Researcher: The target is 5-hydroxyisourate hydrolase, an enzyme of uric acid breakdown. Its sequence is: MISTHILDTNLGKPAAQVEVKLFHAATHELIATAITNQDGRVSDFGIKNLGKGAYQLEFEVAPYFSSQQIKTFFPRVCIQFFIEDTNQHYHIPLLISPFAYSTYRGS

The starting nanobody is: EVQLVESGGGLVQPGGSLTLSCAASGFTISNYMMAWYRQAPGKKRELVAYILDNGDTLYMKSVKGRFTISRDNAKNSVYLQMNSLRAEDTAVYYCAAIELETFRFYWGQGTLVTVSS

Backbone model:
Amino acid sequence: MISTHILDTNLGKPAAQVEVKLFHAATHELIATAITNQDGRVSDFGIKNLGKGAYQLEFEVAPYFSSQQIKTFFPRVCIQFFIEDTNQHYHIPLLISPFAYSTYRGS
Amino acid sequence: EVQLVESGGGLVQPGGSLTLSCAASGFTISNYMMAWYRQAPGKKRELVAYILDNGDTLYMKSVKGRFTISRDNAKNSVYLQMNSLRAEDTAVYYCAAIELETFRFYWGQGTLVTVSS
Repeated sequence: MISTHILDTNLGKPAAQVEVKLFHAATHELIATAITNQDGRVSDFGIKNLGKGAYQLEFEVAPYFSSQQIKTFFPRVCIQFFIEDTNQHYHIPLLISPFAYSTYRGS
Repeated sequence: EVQLVESGGGLVQPGGSLTLSCAASGFTISNYMMAWYRQAPGKKRELVAYILDNGDTLYMKSVKGRFTISRDNAKNSVYLQMNSLRAEDTAVYYCAAIELETFRFYWGQGTLVTVSS
């Protein structure tokens, strides 16, 4: 299954209320939408069966920063990743600031 | 008990250099993101730099090219090399350890850096 966790490194706290969308990478077909909770998490997207292939998460970071009256370089952040073992959990964390971000394969 | 202890702060002239150290105890830093934050008088605490467990780094725009964060997992320590120091770098510098799975923060008590002629 797929999960994410967003840390606002500018403030040193979780990024709550960020809209996150999951797509098939090749077709851009929308699979699911979710919003991060108070801990900055989406624990799952409510999707039970995902096949092997490439997927994309899109993080709507601009509304998040604009609600704080902070300008950001990024309208959104897009992270593509492969699912090769459909029985694994895929955790894709995002570290954001107004002008930079990092991601890594989480546990 | 988890502790982070910063050292190496002090008074330095503009253009000078300092090395900050942060020694961790009560846990091993190998699976943690490590970061330096700073707080100038009357301002909010701001990120300076971080280093992930795999060694990847990120720097704030104002310090990139002048500051270098590094980690030594064998010594359970993280460092901040500060070069070409400016008056606006004057702040209390805090070491932070961040659990990558939870984003829980552990903070040091801080070390003061004063850049003044």

Where does it sit?

Modeller: On strands and loops that include target Leu7, Thr9, Leu95 and Tyr104. Numbering runs sequentially along each chain, and residues are the nanobody's unless assigned to the target. All structures and binding effects here are computed, not measured.

Researcher: What do Leu52Met, Leu100Ile, Thr102Gln and Phe103Gln do?

Modeller: They are predicted to weaken binding greatly, leaving no reliable pose. Originally, Phe103 in CDR3 lies against target His5, Ile6, Leu7 and Leu95. Polar glutamine probably suits that mostly hydrophobic patch poorly, though the other mutations may contribute.

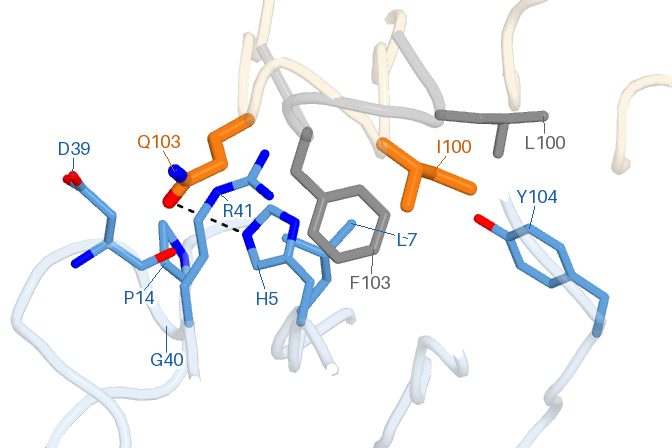
Phe103Gln and Leu100Ile near target His5, Leu7 and Tyr104, with old side chains gray, new ones orange and the target blue. These views use one predicted model apiece and draw its polar contacts as dashes; a bond that most other predictions lack is treated as absent in the text.

Researcher: And Asn31Thr with Phe105Tyr?

Modeller: This variant is predicted to bind more tightly and becomes the current lead. Position 31 in CDR1 makes no lasting contact either way. Tyr105 adds a hydroxyl while keeping phenylalanine's packing against target Leu7 and Gly12. Neither position's contacts explain the gain.

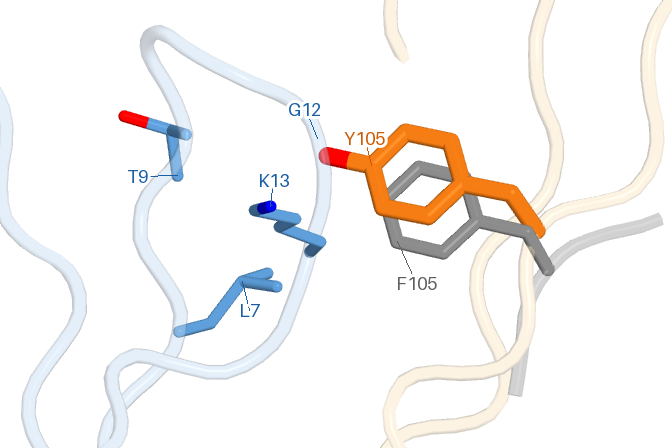
Phe105Tyr beside target Leu7 and Gly12.

Researcher: What about Leu58Glu, Glu101Lys, Phe103Trp and Tyr105Phe?

Modeller: That combination is far inferior by the score. Charged Glu58 loses leucine's contact with target Ala100. Trp103 keeps the old contacts and reaches target Pro93, but the extra reach does not rescue the variant.

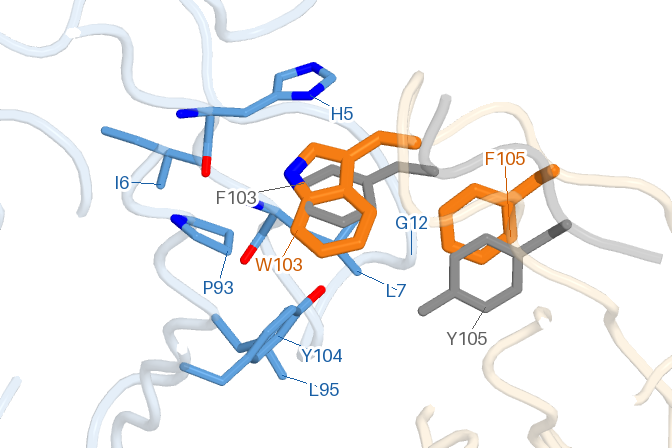
Phe103Trp and Tyr105Phe near target Leu7, Pro93 and Leu95.

Researcher: Leu52Trp with Tyr105Met?

Modeller: The pair is predicted to bind much more weakly, with no dependable placement. Leu52 in CDR2 rests against target Tyr104 in the lead. Added bulk there, or losing the ring over target Leu7 and Gly12, could be responsible.

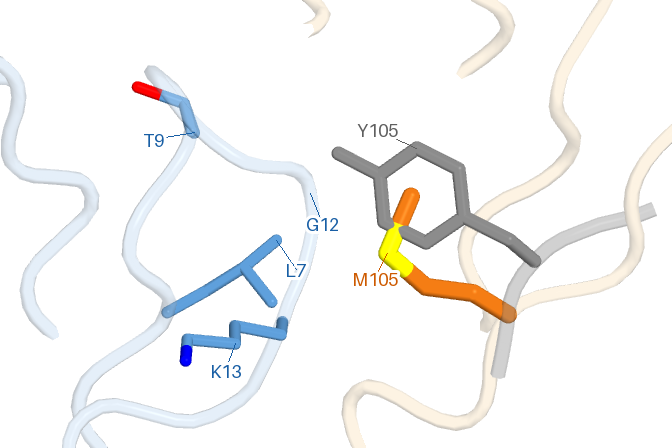
Tyr105Met beside target Leu7 and Gly12.

Researcher: How do Leu52Val, Glu101Trp, Phe103Gln and Tyr105Thr fare?

Modeller: They are predicted to weaken binding severely, and the pose is uncertain. Both rings covering target Leu7 give way to polar side chains, plausibly dismantling the hydrophobic packing.

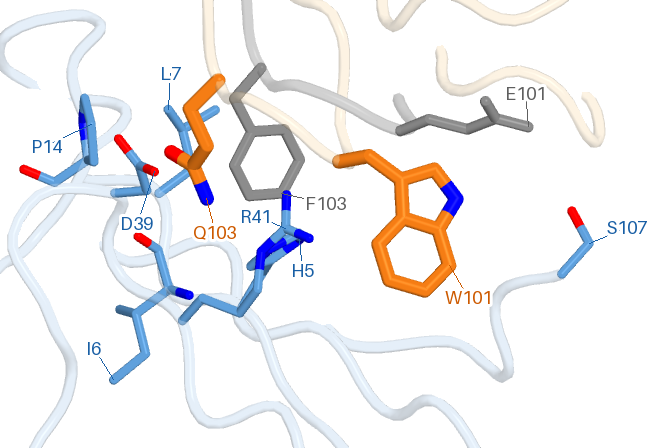
Phe103Gln and Glu101Trp near target Leu7, Arg41 and Ser107.

Researcher: What does Asp56Arg do alone?

Modeller: It is about level by the score, so the lead stays. Asp56 in CDR2 has no stable partner, while the longer arginine hydrogen-bonds to the backbone of target Thr103. Tyr50 loses its packing against target Ser102, perhaps offsetting that.

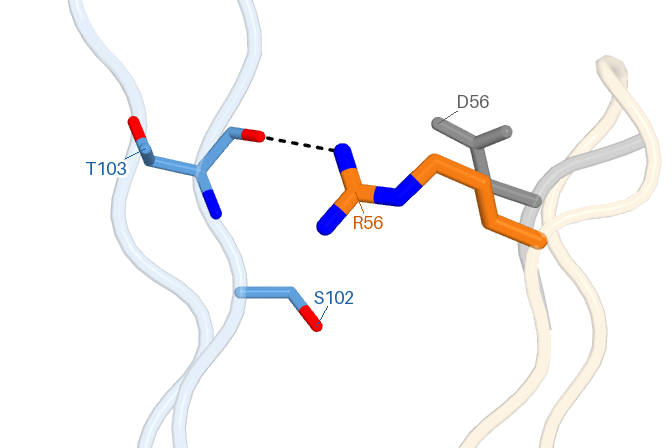
Asp56Arg near target Ser102 and Thr103.

Researcher: And Leu58Val?

Modeller: It is predicted to strengthen binding and joins the current lead. Valine keeps this CDR2 position's contact with target Ala100, and Met60 now meets target Phe99. The shorter hydrophobic side chain may let the surfaces settle closer.

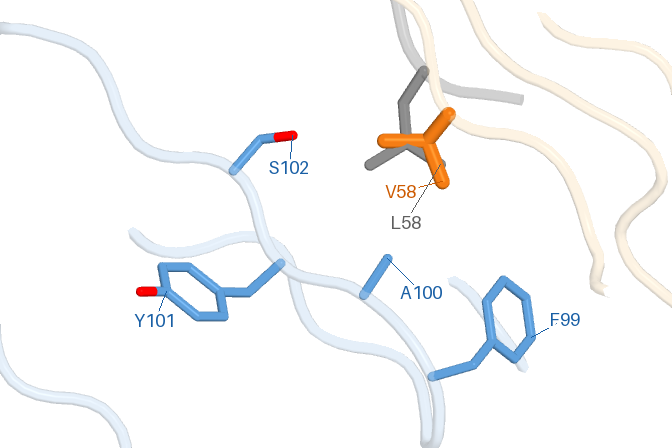
Leu58Val beside target Phe99 and Ala100.

Researcher: What about Asp56Arg now, with Arg104Glu?

Modeller: Predicted binding is essentially unchanged, and neither is kept. Arg56 gains hydrogen bonds to target Ser102 and the backbone of target Tyr101, but the Met60 contact disappears. Nanobody position 104 has no steady partner with either charge.

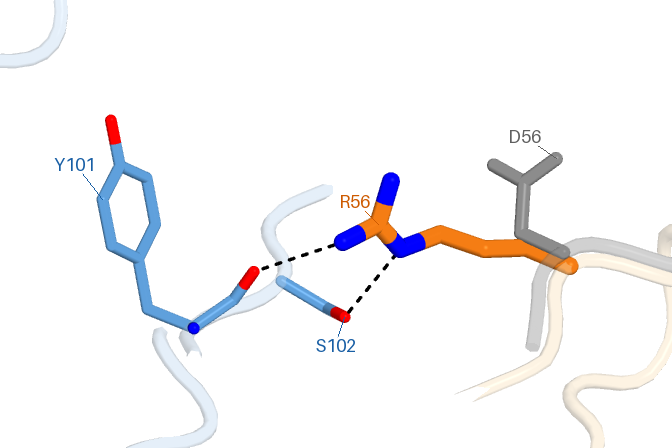
Asp56Arg near target Tyr101 and Ser102.

Researcher: Glu101Lys by itself?

Modeller: It roughly ties by the score and is set aside. The lead's Glu101 hydrogen-bonds to target Ser107, whereas lysine bonds through its backbone to target Arg41, which needs no particular charge. Leu100 also loses its backbone bond to target Tyr104.

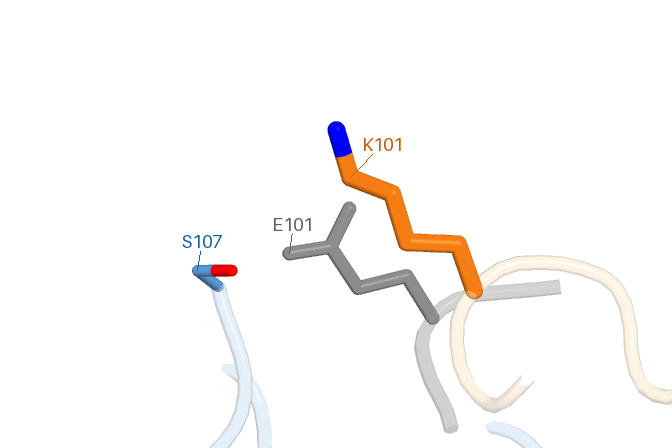
Glu101Lys near target Ser107.

Researcher: Tyr59His with Leu100Val?

Modeller: This variant is predicted to bind more weakly. Val100 keeps the backbone bond to target Tyr104 but loses leucine's packing, presumably for lack of reach. Tyr59's glancing contact with target Phe99 goes too, as does Met60's contact, so either mutation could matter.

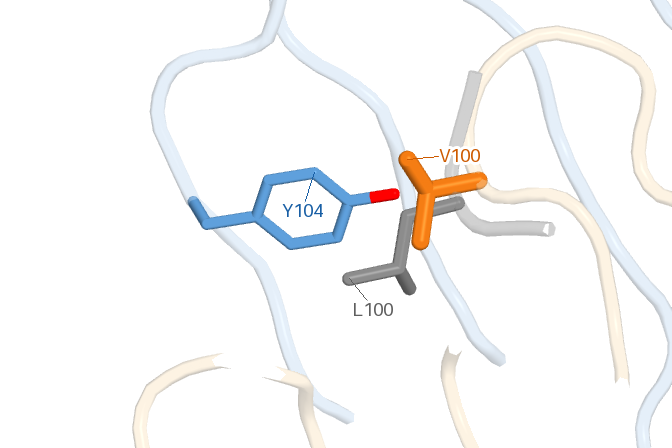
Leu100Val beside target Tyr104.

Researcher: What happens with Met33Leu, Tyr50Gln, Ile98Leu and Phe103Val?

Modeller: They are far inferior by the score, without a credible pose. Met33, Tyr50 and Phe103 surround target Leu95 in the lead, one from each CDR. Replacing them together likely strips away much of that cover.

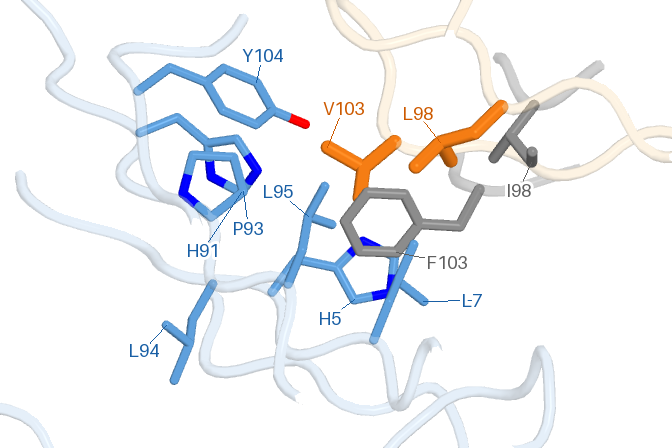
Phe103Val and Ile98Leu near target Leu7 and Leu95.

Researcher: Leu52Tyr with Phe103Ile?

Modeller: These are predicted to weaken binding sharply, again with no trustworthy placement. Isoleucine is hydrophobic but may not replace a flat ring. Alternatively, tyrosine may be too large where Leu52 just brushes target Leu95 and Ser102.

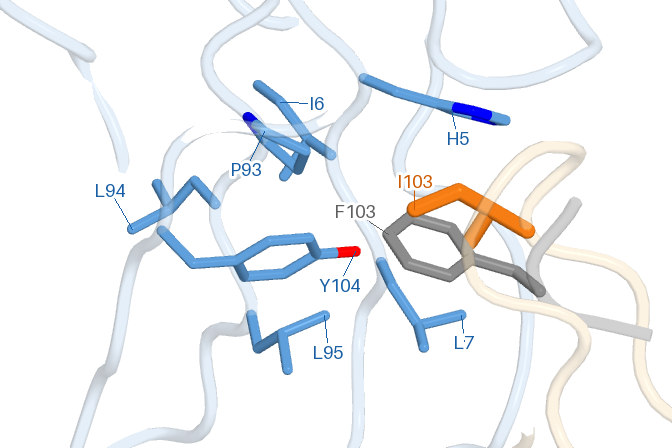
Phe103Ile near target His5, Leu7 and Leu95.

Researcher: And Tyr59Lys, Thr102Arg, Phe103Tyr and Tyr105Phe?

Modeller: The variant is predicted to bind far more weakly, and its pose is unresolved. Tyr103 might bury a hydroxyl in the hydrophobic patch, while Arg102 puts positive charge where threonine grazes target Arg41. Neither explanation is isolated.

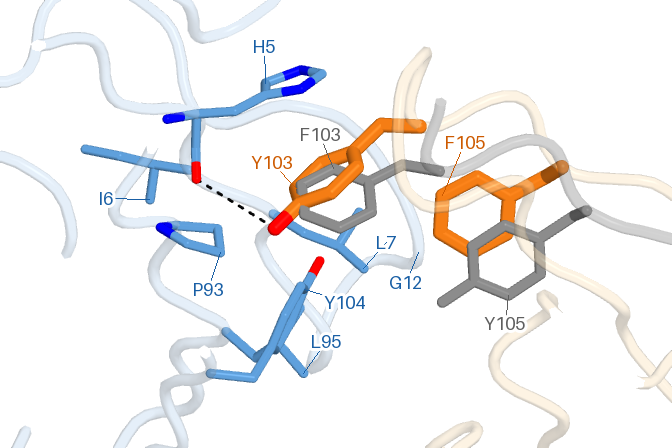
Phe103Tyr and Tyr105Phe near target Leu7, Gly12 and Leu95.

Researcher: What about Asp53Pro, Asn54Ser, Asp56Arg and Glu101Lys?

Modeller: This set is superior by the score, and all four enter the current lead. Arg56 again bonds to target Tyr101 and Ser102, position 101 trades target Ser107 for a backbone bond to target Arg41, and Leu52 settles against target Leu95. Leu100 loses its backbone bond. Positions 53 and 54 make no lasting contact before or after, though proline might stiffen CDR2. Since Asp56Arg and Glu101Lys are neutral separately, the gain may come from loop shape or from the combination.

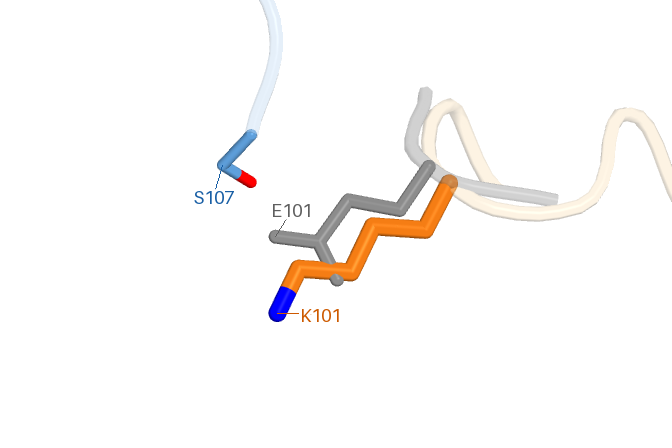
Glu101Lys near target Ser107.

Researcher: Leu100Met with Tyr105Phe?

Modeller: Together they are predicted to weaken binding. Met100 still meets target Tyr104, and Phe105 still covers target Leu7 and Gly12, so the contacts do not show why.

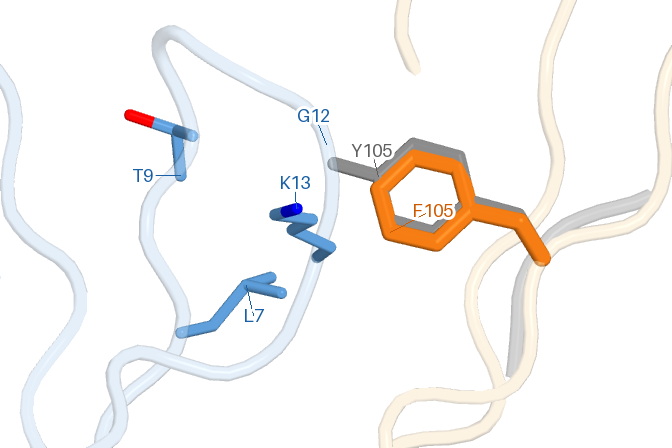
Tyr105Phe beside target Leu7 and Gly12.

Researcher: Ile98Asp with Leu100Ile?

Modeller: That pair is far inferior by the score and cannot be placed reliably. Ile98 lies at the edge of target Leu7, where burying a charge could be costly. Isoleucine at 100 may also fit target Tyr104 less well than leucine.

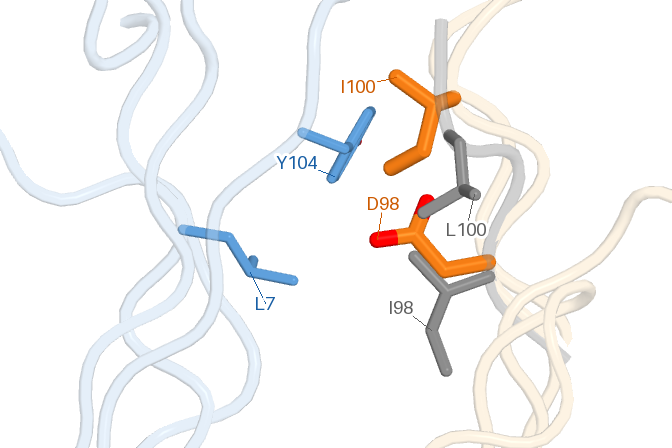
Leu100Ile and Ile98Asp, overlaid on the earlier design's pose, near target Leu7 and Tyr104.

Researcher: What does Tyr50Phe do?

Modeller: It is predicted to weaken binding. The ring still rests on target Thr9 and Leu95, but without the hydroxyl its bond to target Ser102 is gone. Arg56's hydrogen bonds and Leu52's packing also vanish, suggesting that the hydroxyl helps position CDR2.

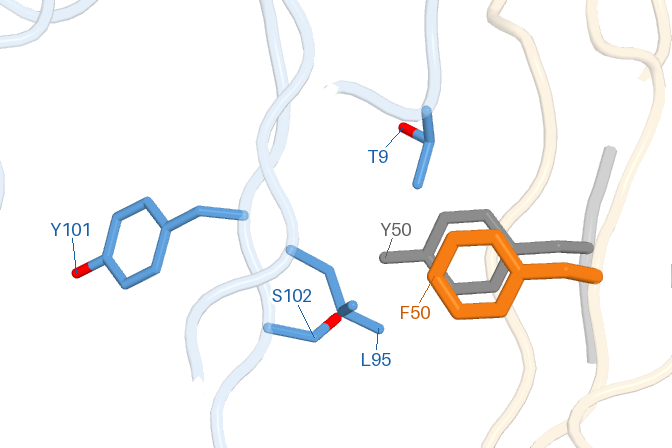
Tyr50Phe near target Thr9, Leu95 and Ser102.

Researcher: And Tyr105Trp?

Modeller: It is predicted to bind much more weakly. Tryptophan retains contact with target Leu7 and Gly12, but Met33 and Leu52 leave target Leu95, and Lys101 loses its bond to target Arg41. The larger ring may shift the whole nanobody.

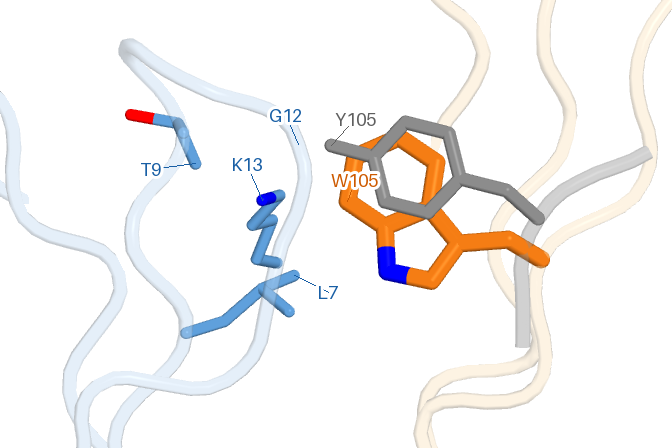
Tyr105Trp beside target Leu7 and Gly12.

Researcher: Leu100Met alone?

Modeller: Predicted binding barely changes, and the lead keeps leucine. Methionine, similarly hydrophobic, preserves the packing against target Tyr104, although Arg56 loses its bond to target Ser102. This points to Tyr105Phe as the likely cost when the two are paired.

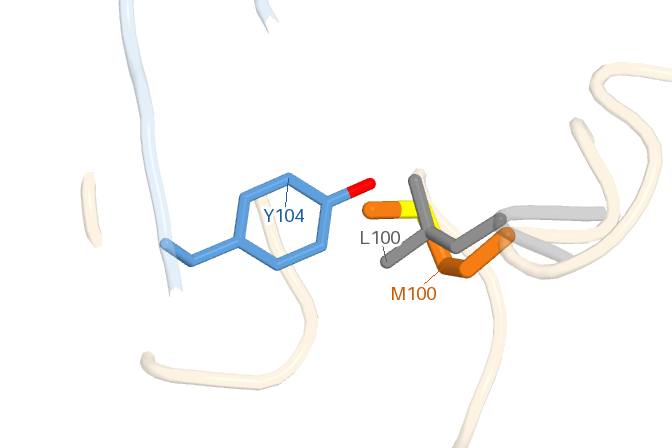
Leu100Met beside target Tyr104.

Researcher: Which design is best overall?

Modeller: The one carrying Asn31Thr, Asp53Pro, Asn54Ser, Asp56Arg, Leu58Val, Glu101Lys and Phe105Tyr. It is predicted to bind far more tightly than the start, with moderate confidence in the interface. Its sequence is: EVQLVESGGGLVQPGGSLTLSCAASGFTISTYMMAWYRQAPGKKRELVAYILPSGRTVYMKSVKGRFTISRDNAKNSVYLQMNSLRAEDTAVYYCAAIELKTFRYYWGQGTLVTVSS

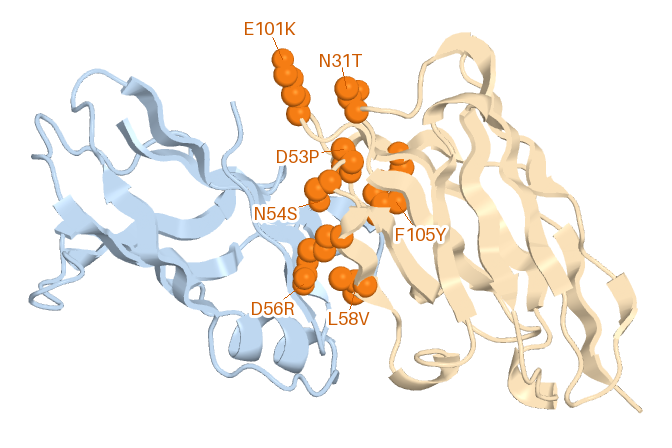
The final complex, with the target pale blue, the nanobody pale orange and mutated side chains as orange spheres.

Researcher: What does this target want from a binder?

Modeller: The predictions favor closely fitted rings over target Leu7 and Leu95: Phe103, Tyr105, and Tyr50 with its hydroxyl reaching target Ser102. Around them, they favor compact valine at 58 and leucine or methionine at 100. Met33, Leu52 and framework Leu47 add hydrophobic packing, while framework Tyr37, Arg56 and the backbone at 101 supply hydrogen bonds, though a new bond alone need not help.

They disfavor tryptophan at 105 and losing the hydroxyl at 50 or, probably, 105. Every variant replacing Phe103 fares far worse, although each carries other mutations too. With the same caveat, they argue against large rings at 52, negative charge at 58 or 98, and valine or isoleucine at 100.